The target is a lipocalin-like domain-containing protein from Marinicaulis.

Target sequence: MIGLSLASCCVSAGVAAADRDPLSSDRDLLAPWHGVWRGVLEDAPVPLDPSPNVQFTVDPGADDRDGCLVWRSEYILNGVIENVKDYELCRESDHFFRLEEGGGVFLNISVFGDDMYSAFALTDAEIALFTHTHREGDVIVQDIYSTKGADEPVSGLSAFIGVKRQRLILKRDGEF

Starting minibinder sequence: MSYPPFPYSIFFAVGRYKRRPPGARLSPEERERLREALRRQSANMTPFDRAIIAQIIRDFGFDEETVEIILEVLGEQ

Predicted starting complex, target first:
Amino acid sequence: MIGLSLASCCVSAGVAAADRDPLSSDRDLLAPWHGVWRGVLEDAPVPLDPSPNVQFTVDPGADDRDGCLVWRSEYILNGVIENVKDYELCRESDHFFRLEEGGGVFLNISVFGDDMYSAFALTDAEIALFTHTHREGDVIVQDIYSTKGADEPVSGLSAFIGVKRQRLILKRDGEF
Amino acid sequence: MSYPPFPYSIFFAVGRYKRRPPGARLSPEERERLREALRRQSANMTPFDRAIIAQIIRDFGFDEETVEIILEVLGEQ
Repeated sequence: MIGLSLASCCVSAGVAAADRDPLSSDRDLLAPWHGVWRGVLEDAPVPLDPSPNVQFTVDPGADDRDGCLVWRSEYILNGVIENVKDYELCRESDHFFRLEEGGGVFLNISVFGDDMYSAFALTDAEIALFTHTHREGDVIVQDIYSTKGADEPVSGLSAFIGVKRQRLILKRDGEF
Repeated sequence: MSYPPFPYSIFFAVGRYKRRPPGARLSPEERERLREALRRQSANMTPFDRAIIAQIIRDFGFDEETVEIILEVLGEQ
């Protein structure tokens, strides 16, 4: 789900000279997400074998000058960290965030209250990925829905078929 | 790297081959170009990443020749 760009052409020079804050609240939308979260990865229709445990570390750090936090995902088999994905999640404006994967890759994230959404496509491969991350209290559920292209129902309408849903279910296990 | 627990970047190397006519085989030159591209896109993959791809790649609609080349390259490293 790709949000609209907020009004790059709407800067008002006269009224906002002393205050360039957006008209929205300065509330840190990601504050409830801070901490360490641990859980499991459940894939459908066929589970991974072996299936890892997962840890998220969501850390605002000491220097918030760029409006970013670190999001680290660790994949764990038999108590050993087998893979680490280090991301940086930065607010662009209002509810629009950008997830920095490294290597020049960005993913757009939309934050709607306790929900985060991402959608992107690898057009030549006809693959699209949709991610929904939901936090309720001390539980995070993240669904990653991977799709492949299907026959177009009509000209100009792209269709996709689900290939895999990966579900991460984590509980809060620490704070900063 | 990849946002999901598998490295989707491997698909950058193979995307153009997904649209081949059914049964069309790659020339020796095309196979080697695909191997080279796959080696570049997989250079930063961990053994964990490779195991994930090996388990799921057949579900994404690539022809068997392309899948075999992918698995061959990932097994080299």

Every structure and binding outcome here was computed, and none was measured.

The first variant combined Met1Arg, Phe6Trp, Phe60Tyr and Phe62Tyr in the binder, and was predicted to bind less well than the starting design. Binder Phe6 had rested against the target's Leu129 and Gln166, while Phe60 and Phe62 shared the target's Ile127. Extra bulk or hydroxyl groups may have suited these largely greasy surfaces poorly, but the variant could not be placed reliably enough to tell.

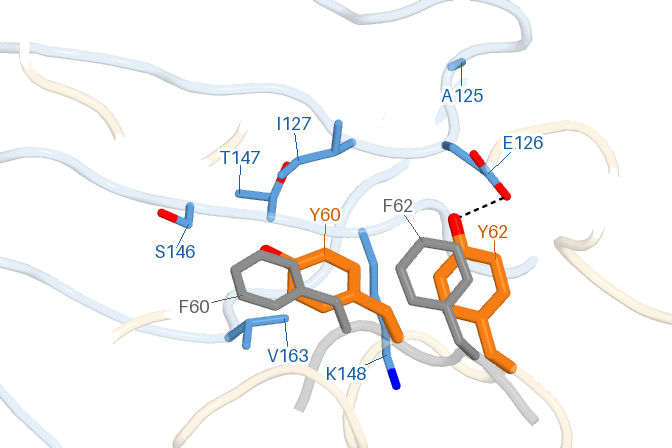
Phe60Tyr and Phe62Tyr near target Ile127, Ser146 and Val163, with old side chains in gray, new ones in orange and target residues in blue. These views use one predicted model apiece and draw its polar contacts as dashes; the text follows the consensus of the predictions, so the two can differ.

With Tyr3Val, Phe11Gln, Phe48Met and Ile52Leu, predicted engagement of the target waned sharply. The binder's Tyr3, in its N-terminal loop, had lain against target Leu99, Leu107 and Thr131 and hydrogen-bonded to Gln142. Valine has neither that reach nor a hydroxyl. The variant also lost two other aromatic rings, and no dependable arrangement emerged to separate these effects.

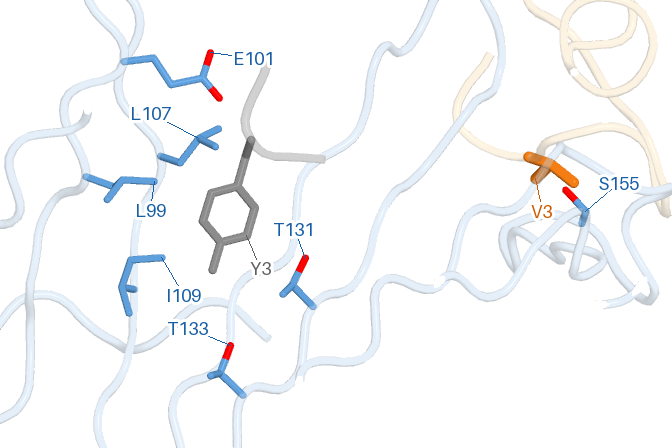
Tyr3Val overlaid on the earlier pose, near target Leu99, Leu107 and Thr131.

Arg19Val, Phe48Tyr, Asp59Lys and Phe62Gln together were expected to bind far more weakly than the start. Binder Arg19 had formed a salt bridge with target Glu126, which valine cannot do, and binder Phe48 had nestled among the target's Pro52, Tyr75, Leu77, Glu82 and Asn83. With the new placement uncertain, the cause stayed open.

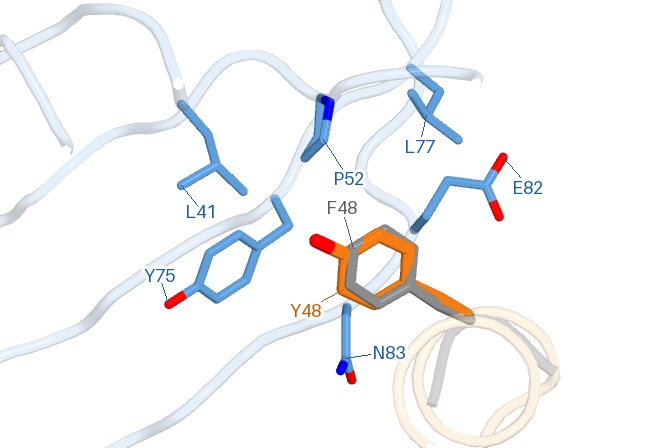
Phe48Tyr overlaid on the earlier pose, near target Pro52, Tyr75 and Asn83.

Applied to the starting design, Pro5Asn, Phe6Leu, Tyr8Glu and Phe60Gln strongly disfavored binding in the prediction. Tyr8, in the binder's first helix, had hydrogen-bonded to target Glu101 and leaned on Phe120 and Leu122. A glutamate there could bring like charges together while stripping away hydrophobic contact, although there was no trustworthy model to confirm it.

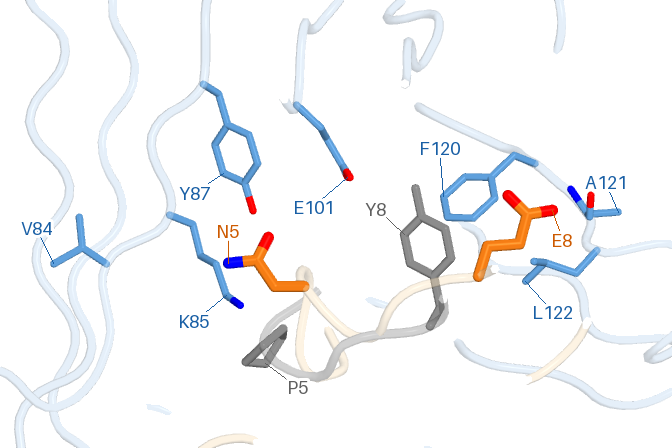
Tyr8Glu and Pro5Asn overlaid on the earlier pose, with target Tyr87, Glu101 and Phe120.

For Tyr3Leu, Lys18Ala, Phe48Lys and Ile52Val, the computed verdict was much worse binding, with no clear placement. Leucine could not supply the side-chain hydrogen bond of binder Tyr3, nor alanine that of binder Lys18 to the backbone of target Ala125. Lysine also put a charge where the binder's Phe48 ring had been.

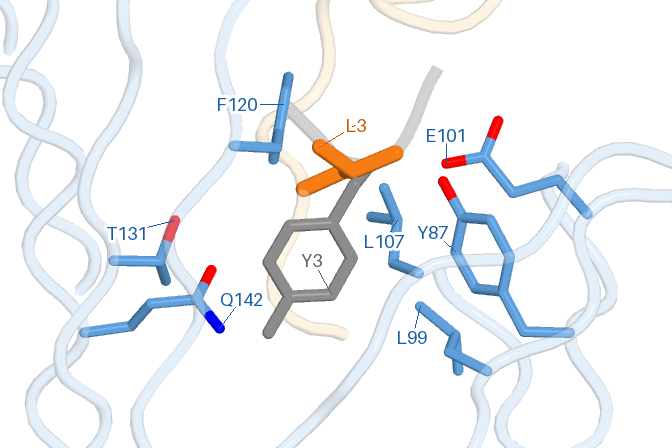
Tyr3Leu near target Leu99, Leu107 and Gln142.

Introducing Phe11Leu alone lowered predicted binding. The binder's ring had spanned target Leu122 and Ile127, and with leucine the complex became uncertain. Since both side chains are hydrophobic, this patch probably needed the size or flat shape of phenylalanine as well.

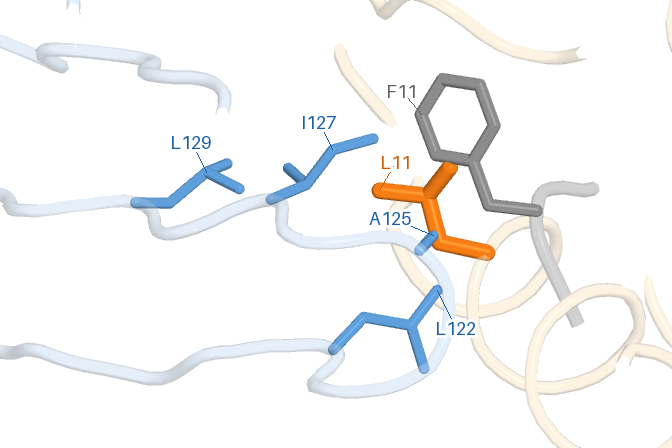
Phe11Leu near target Leu122 and Ile127.

With Pro4Gly, modelled engagement of the target intensified greatly. The proline had touched target Leu129 and Ile144, whereas the glycine made a backbone hydrogen bond to target Tyr87. Proline lacks an amide hydrogen and restricts the backbone, so glycine plausibly let the loop settle more closely against the target's strands. Nearby, binder Ser2 gained a hydrogen bond to target Lys85, and binder Met1 and Tyr3 reached target Val105 and Phe120, respectively. This became the best design so far.

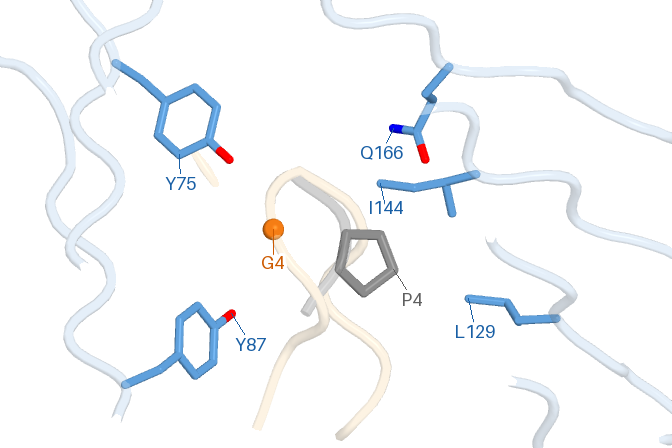
Pro4Gly near target Tyr87, Leu129 and Ile144.

Once Pro5Thr, Arg19Lys, Ser27Thr and Ile56Met were added, binding was expected to increase again. Binder Thr5 gave up the proline's contacts with target Leu41, Ile144 and Leu168, but stayed against Tyr75 and added a side-chain hydrogen bond to Gln166 alongside the existing backbone one. Binder Lys19 kept the salt bridge to target Glu126, Met56 still met target Lys164, and Thr27 made no lasting contact. The new hydrogen bond was a possible explanation, though no variant isolated it. All four substitutions were carried forward in the best design so far.

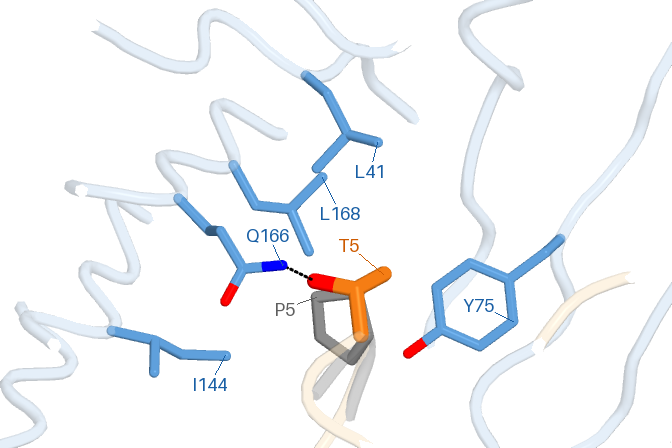
Pro5Thr near target Leu41, Tyr75 and Gln166.

The combination of Tyr3Lys, Arg16Glu, Lys18Ala and Phe60Tyr strongly disfavored predicted binding. Binder Lys3 found no stable partner, perhaps because a charge was unwelcome between target Leu99 and Leu107. Binder Ala18 lost the hydrogen bond to target Ala125, the whole binder shifted, and its Ser2 let go of target Tyr87 and Glu101.

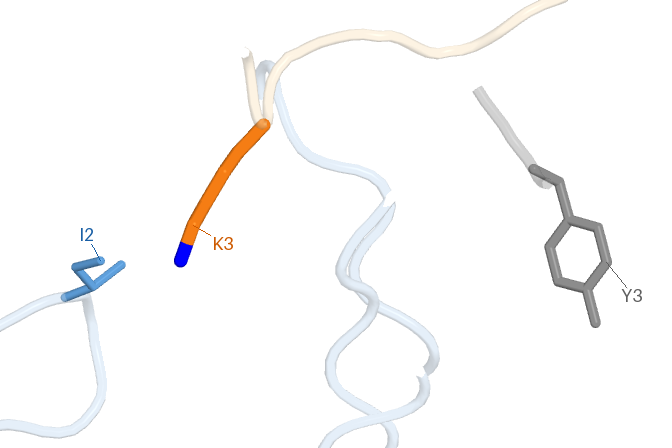
Tyr3Lys with target Ile2, the old binder superimposed on the new pose.

For Lys19Gln, the computed binding verdict was steady. The binder's salt bridge to target Glu126 became a neutral hydrogen bond, suggesting that a polar partner was enough there. The best design so far kept its lysine.

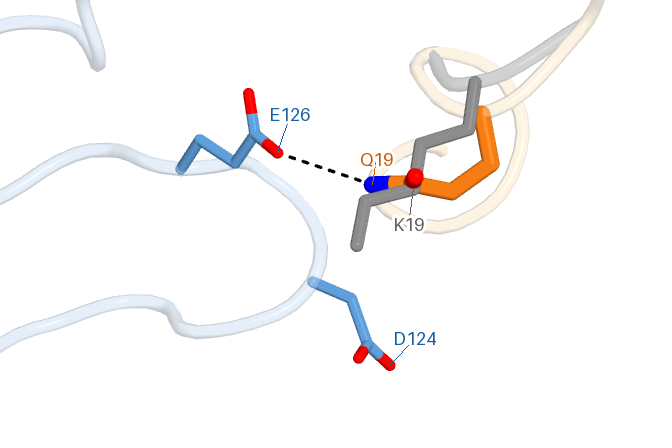
Lys19Gln near target Asp124 and Glu126.

Introducing Tyr3Ser, Thr5His, Thr46Phe and Phe48Tyr lowered predicted binding. Binder His5 made broad contact, including hydrogen bonds to target Tyr75, and binder Tyr48 bonded to target Gln166. However, the small Ser3 turned to target Glu101 and Phe120, abandoning the site around Leu99 and Gln142, and binder Phe46 lost the hydrogen bond to target Asn83. The new contacts apparently did not make up for the old ones.

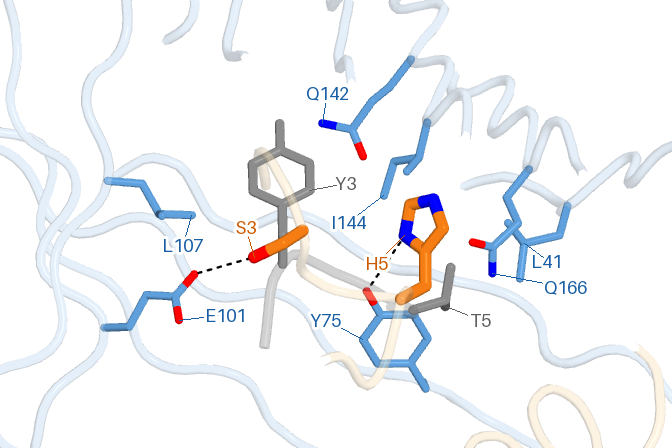
Tyr3Ser and Thr5His with target Tyr75, Glu101, Gln142 and Gln166.

With Ser2Asn, Tyr3Phe, Phe12Ile and Phe60Tyr, modelled engagement fell steeply. Binder Phe3 still touched target Leu99 and Gln142 but had no hydroxyl to bond with the latter. The binder's loop also lost backbone hydrogen bonds to target Glu101 from position 2, Tyr87 from Gly4 and Gln166 from Thr5. That rearrangement may have outweighed a new bond from binder Tyr60 to target Ser146.

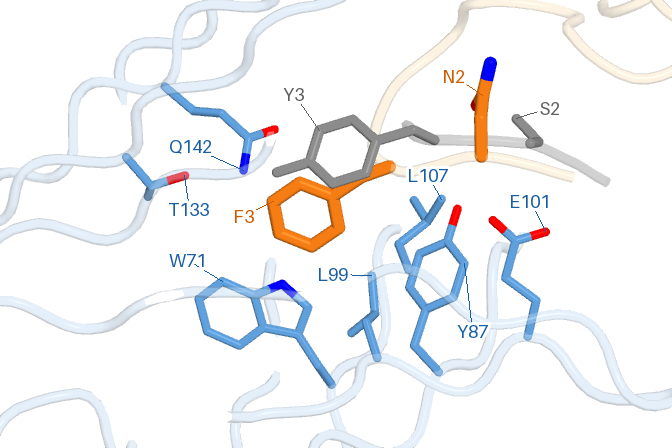
Tyr3Phe and Ser2Asn near target Tyr87, Leu99, Glu101 and Gln142.

Tyr3Leu, Thr5Pro, Thr46Ser and Met56Ile were expected to bind far less well than the best design so far. Binder Ser46 and Ile56 kept their partners, target Asn83 and Lys164. The larger changes were in the N-terminal loop, where Leu3 lay against target Trp71, Tyr87 and Leu99 with no bond to Gln142, and Pro5 made no hydrogen bonds to target Gln166. Losing these polar links could explain the drop.

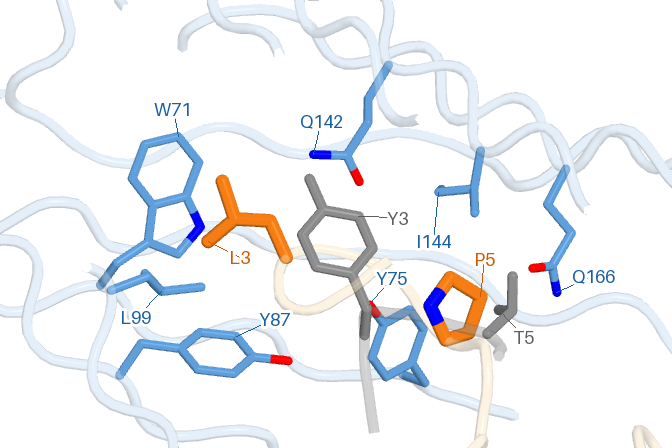
Tyr3Leu and Thr5Pro with target Trp71, Gln142 and Gln166, the old binder superimposed on the new pose.

On its own, Phe6Met was roughly neutral for predicted binding. The binder's methionine stayed against target Leu129 and traded Ser146 for Ile144, so a flexible hydrophobic chain seemed able to stand in for the ring. It was not carried forward.

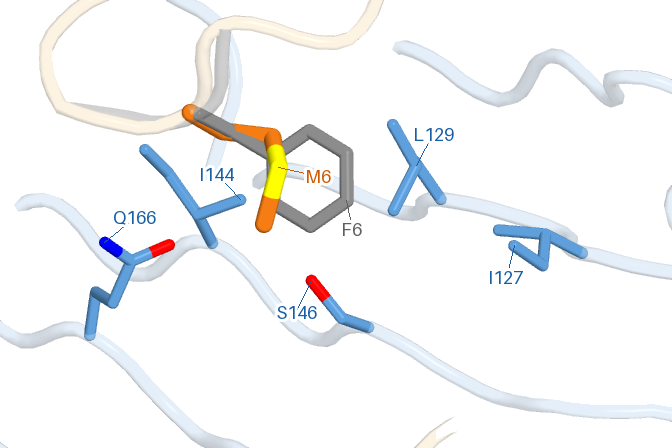
Phe6Met near target Leu129, Ile144 and Ser146.

For Tyr3Arg, Phe6Tyr, Phe11Leu and Ile52Met, the computed verdict was much weaker binding, and the binder's position was unresolved. Phe11Leu had already been unfavorable alone in the starting design, and arginine replaced a binder ring that had sat in largely hydrophobic surroundings. Either could have contributed.

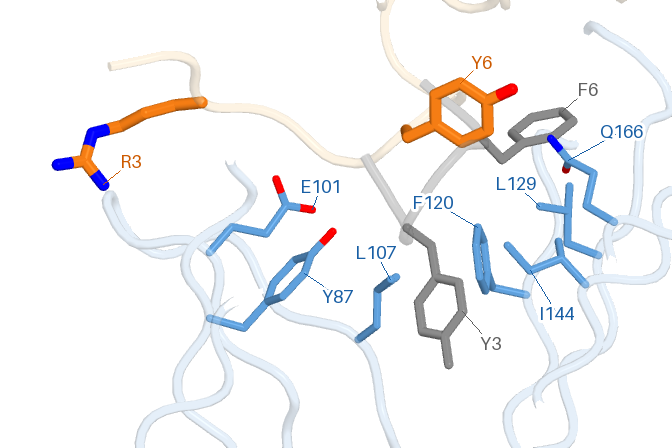
Tyr3Arg and Phe6Tyr overlaid on the earlier pose, near target Glu101, Leu107 and Leu129.

Introducing Tyr8Leu, Gln55Glu, Met56Glu and Asp59Tyr greatly lowered predicted binding. Binder Leu8 kept hydrophobic contact with target Leu107 and Phe120 but could not hydrogen-bond to Glu101. In the binder's third helix, Glu55 lost the bond to the backbone of target Asp49, and Tyr59 the bond to target Lys148. Binder Glu56 gained a salt bridge with target Lys164 but came close to the like charge of Asp43, and the binder as a whole moved.

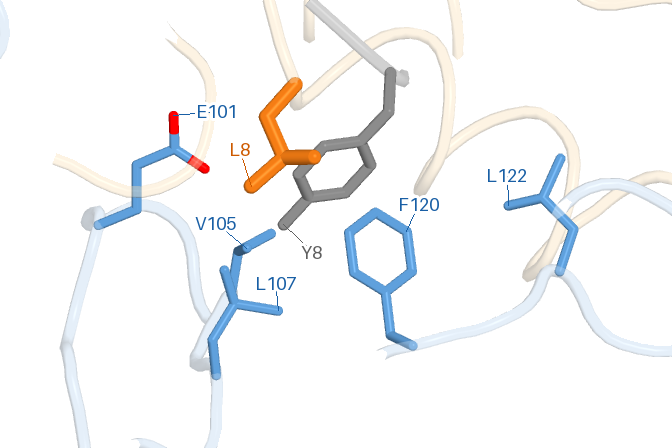
Tyr8Leu near target Glu101, Leu107 and Phe120.

With Tyr3Glu, Gly4Lys, Tyr8Leu and Asp59Glu, modelled engagement waned sharply. Binder Glu3 held no steady contact, Lys4 only grazed target Gly102 and Gly103, and Leu8 again lacked the bond to target Glu101. The binder shifted and lost the backbone bonds from its Ser2 and Gly4 to target Tyr87, suggesting that the loop could not stay seated with these charged side chains.

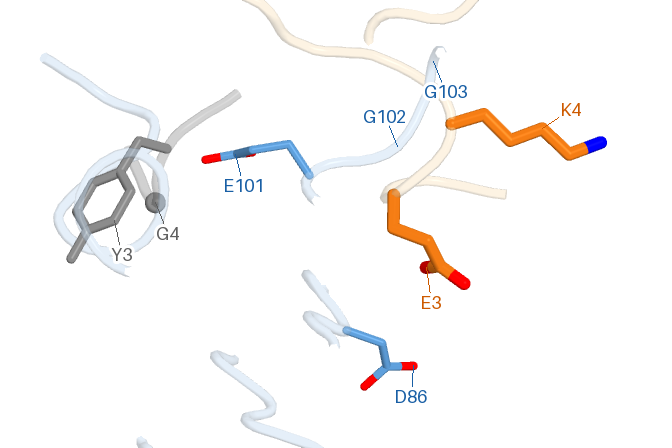
Tyr3Glu and Gly4Lys with target Glu101, Gly102 and Gly103, the old binder superimposed on the new pose.

With Thr5Pro, Phe6Ile, Tyr8Thr and Val14Ala, binding was expected to decrease greatly. Binder Pro5 regained contact with target Leu41 and Ile144 but gave up the hydrogen bonds to Gln166. Binder Ile6 left target Leu129, and the short Thr8 hardly reached target Phe120 and Leu122. Binder position 14 had no stable contact either way, so the combined losses at the other sites were the likelier cause.

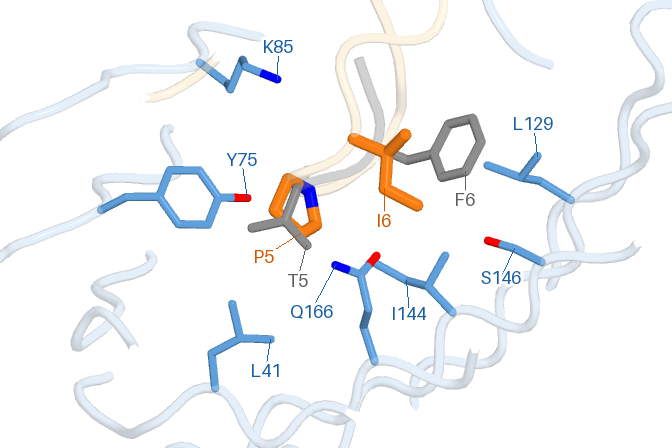
Thr5Pro and Phe6Ile near target Tyr75, Leu129 and Gln166.

The best design overall carried Pro4Gly, Pro5Thr, Arg19Lys, Ser27Thr and Ile56Met. It had a confidently modelled interface and was predicted to bind far better than the start.

Final sequence: MSYGTFPYSIFFAVGRYKKRPPGARLTPEERERLREALRRQSANMTPFDRAIIAQMIRDFGFDEETVEIILEVLGEQ

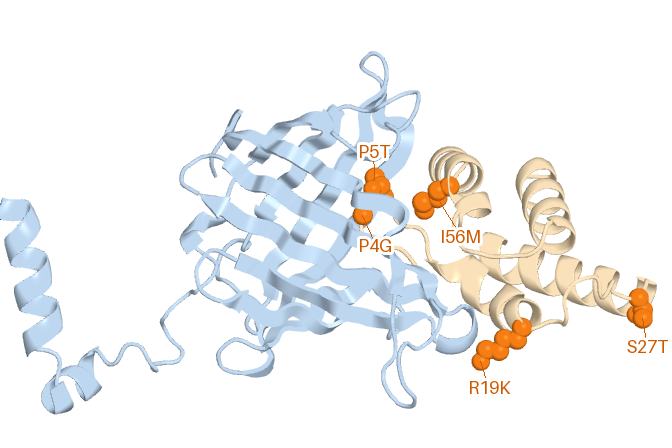
The final complex, with the target in pale blue, the binder in pale orange and side chains that differ from the start as orange spheres.

The predictions favor a binder whose N-terminal loop forms backbone hydrogen bonds with the target's Tyr87, Glu101 and Gln166. Glycine in place of proline at binder position 4 has the clearest support, and threonine at 5 fits well, though it arrived with other substitutions. They also favor tyrosines at binder positions 3 and 8, each pairing hydrophobic contact with a hydrogen bond, to target Gln142 and Glu101 respectively. Every variant replacing either fared worse, although always with other changes present.

Binder position 11 prefers phenylalanine to leucine against target Leu122 and Ile127, while position 6 accepts phenylalanine or methionine against Leu129. Position 19 can meet target Glu126 with either a positive or a neutral polar side chain. On less direct evidence, phenylalanine is worth keeping at binder position 48, against target Pro52 and Tyr75, and at 60 and 62, against target Ile127. Above all, the predictions argue against proline at position 4, against smaller or charged replacements for the two tyrosines, and against gaining contacts elsewhere at the cost of the loop's backbone hydrogen bonds.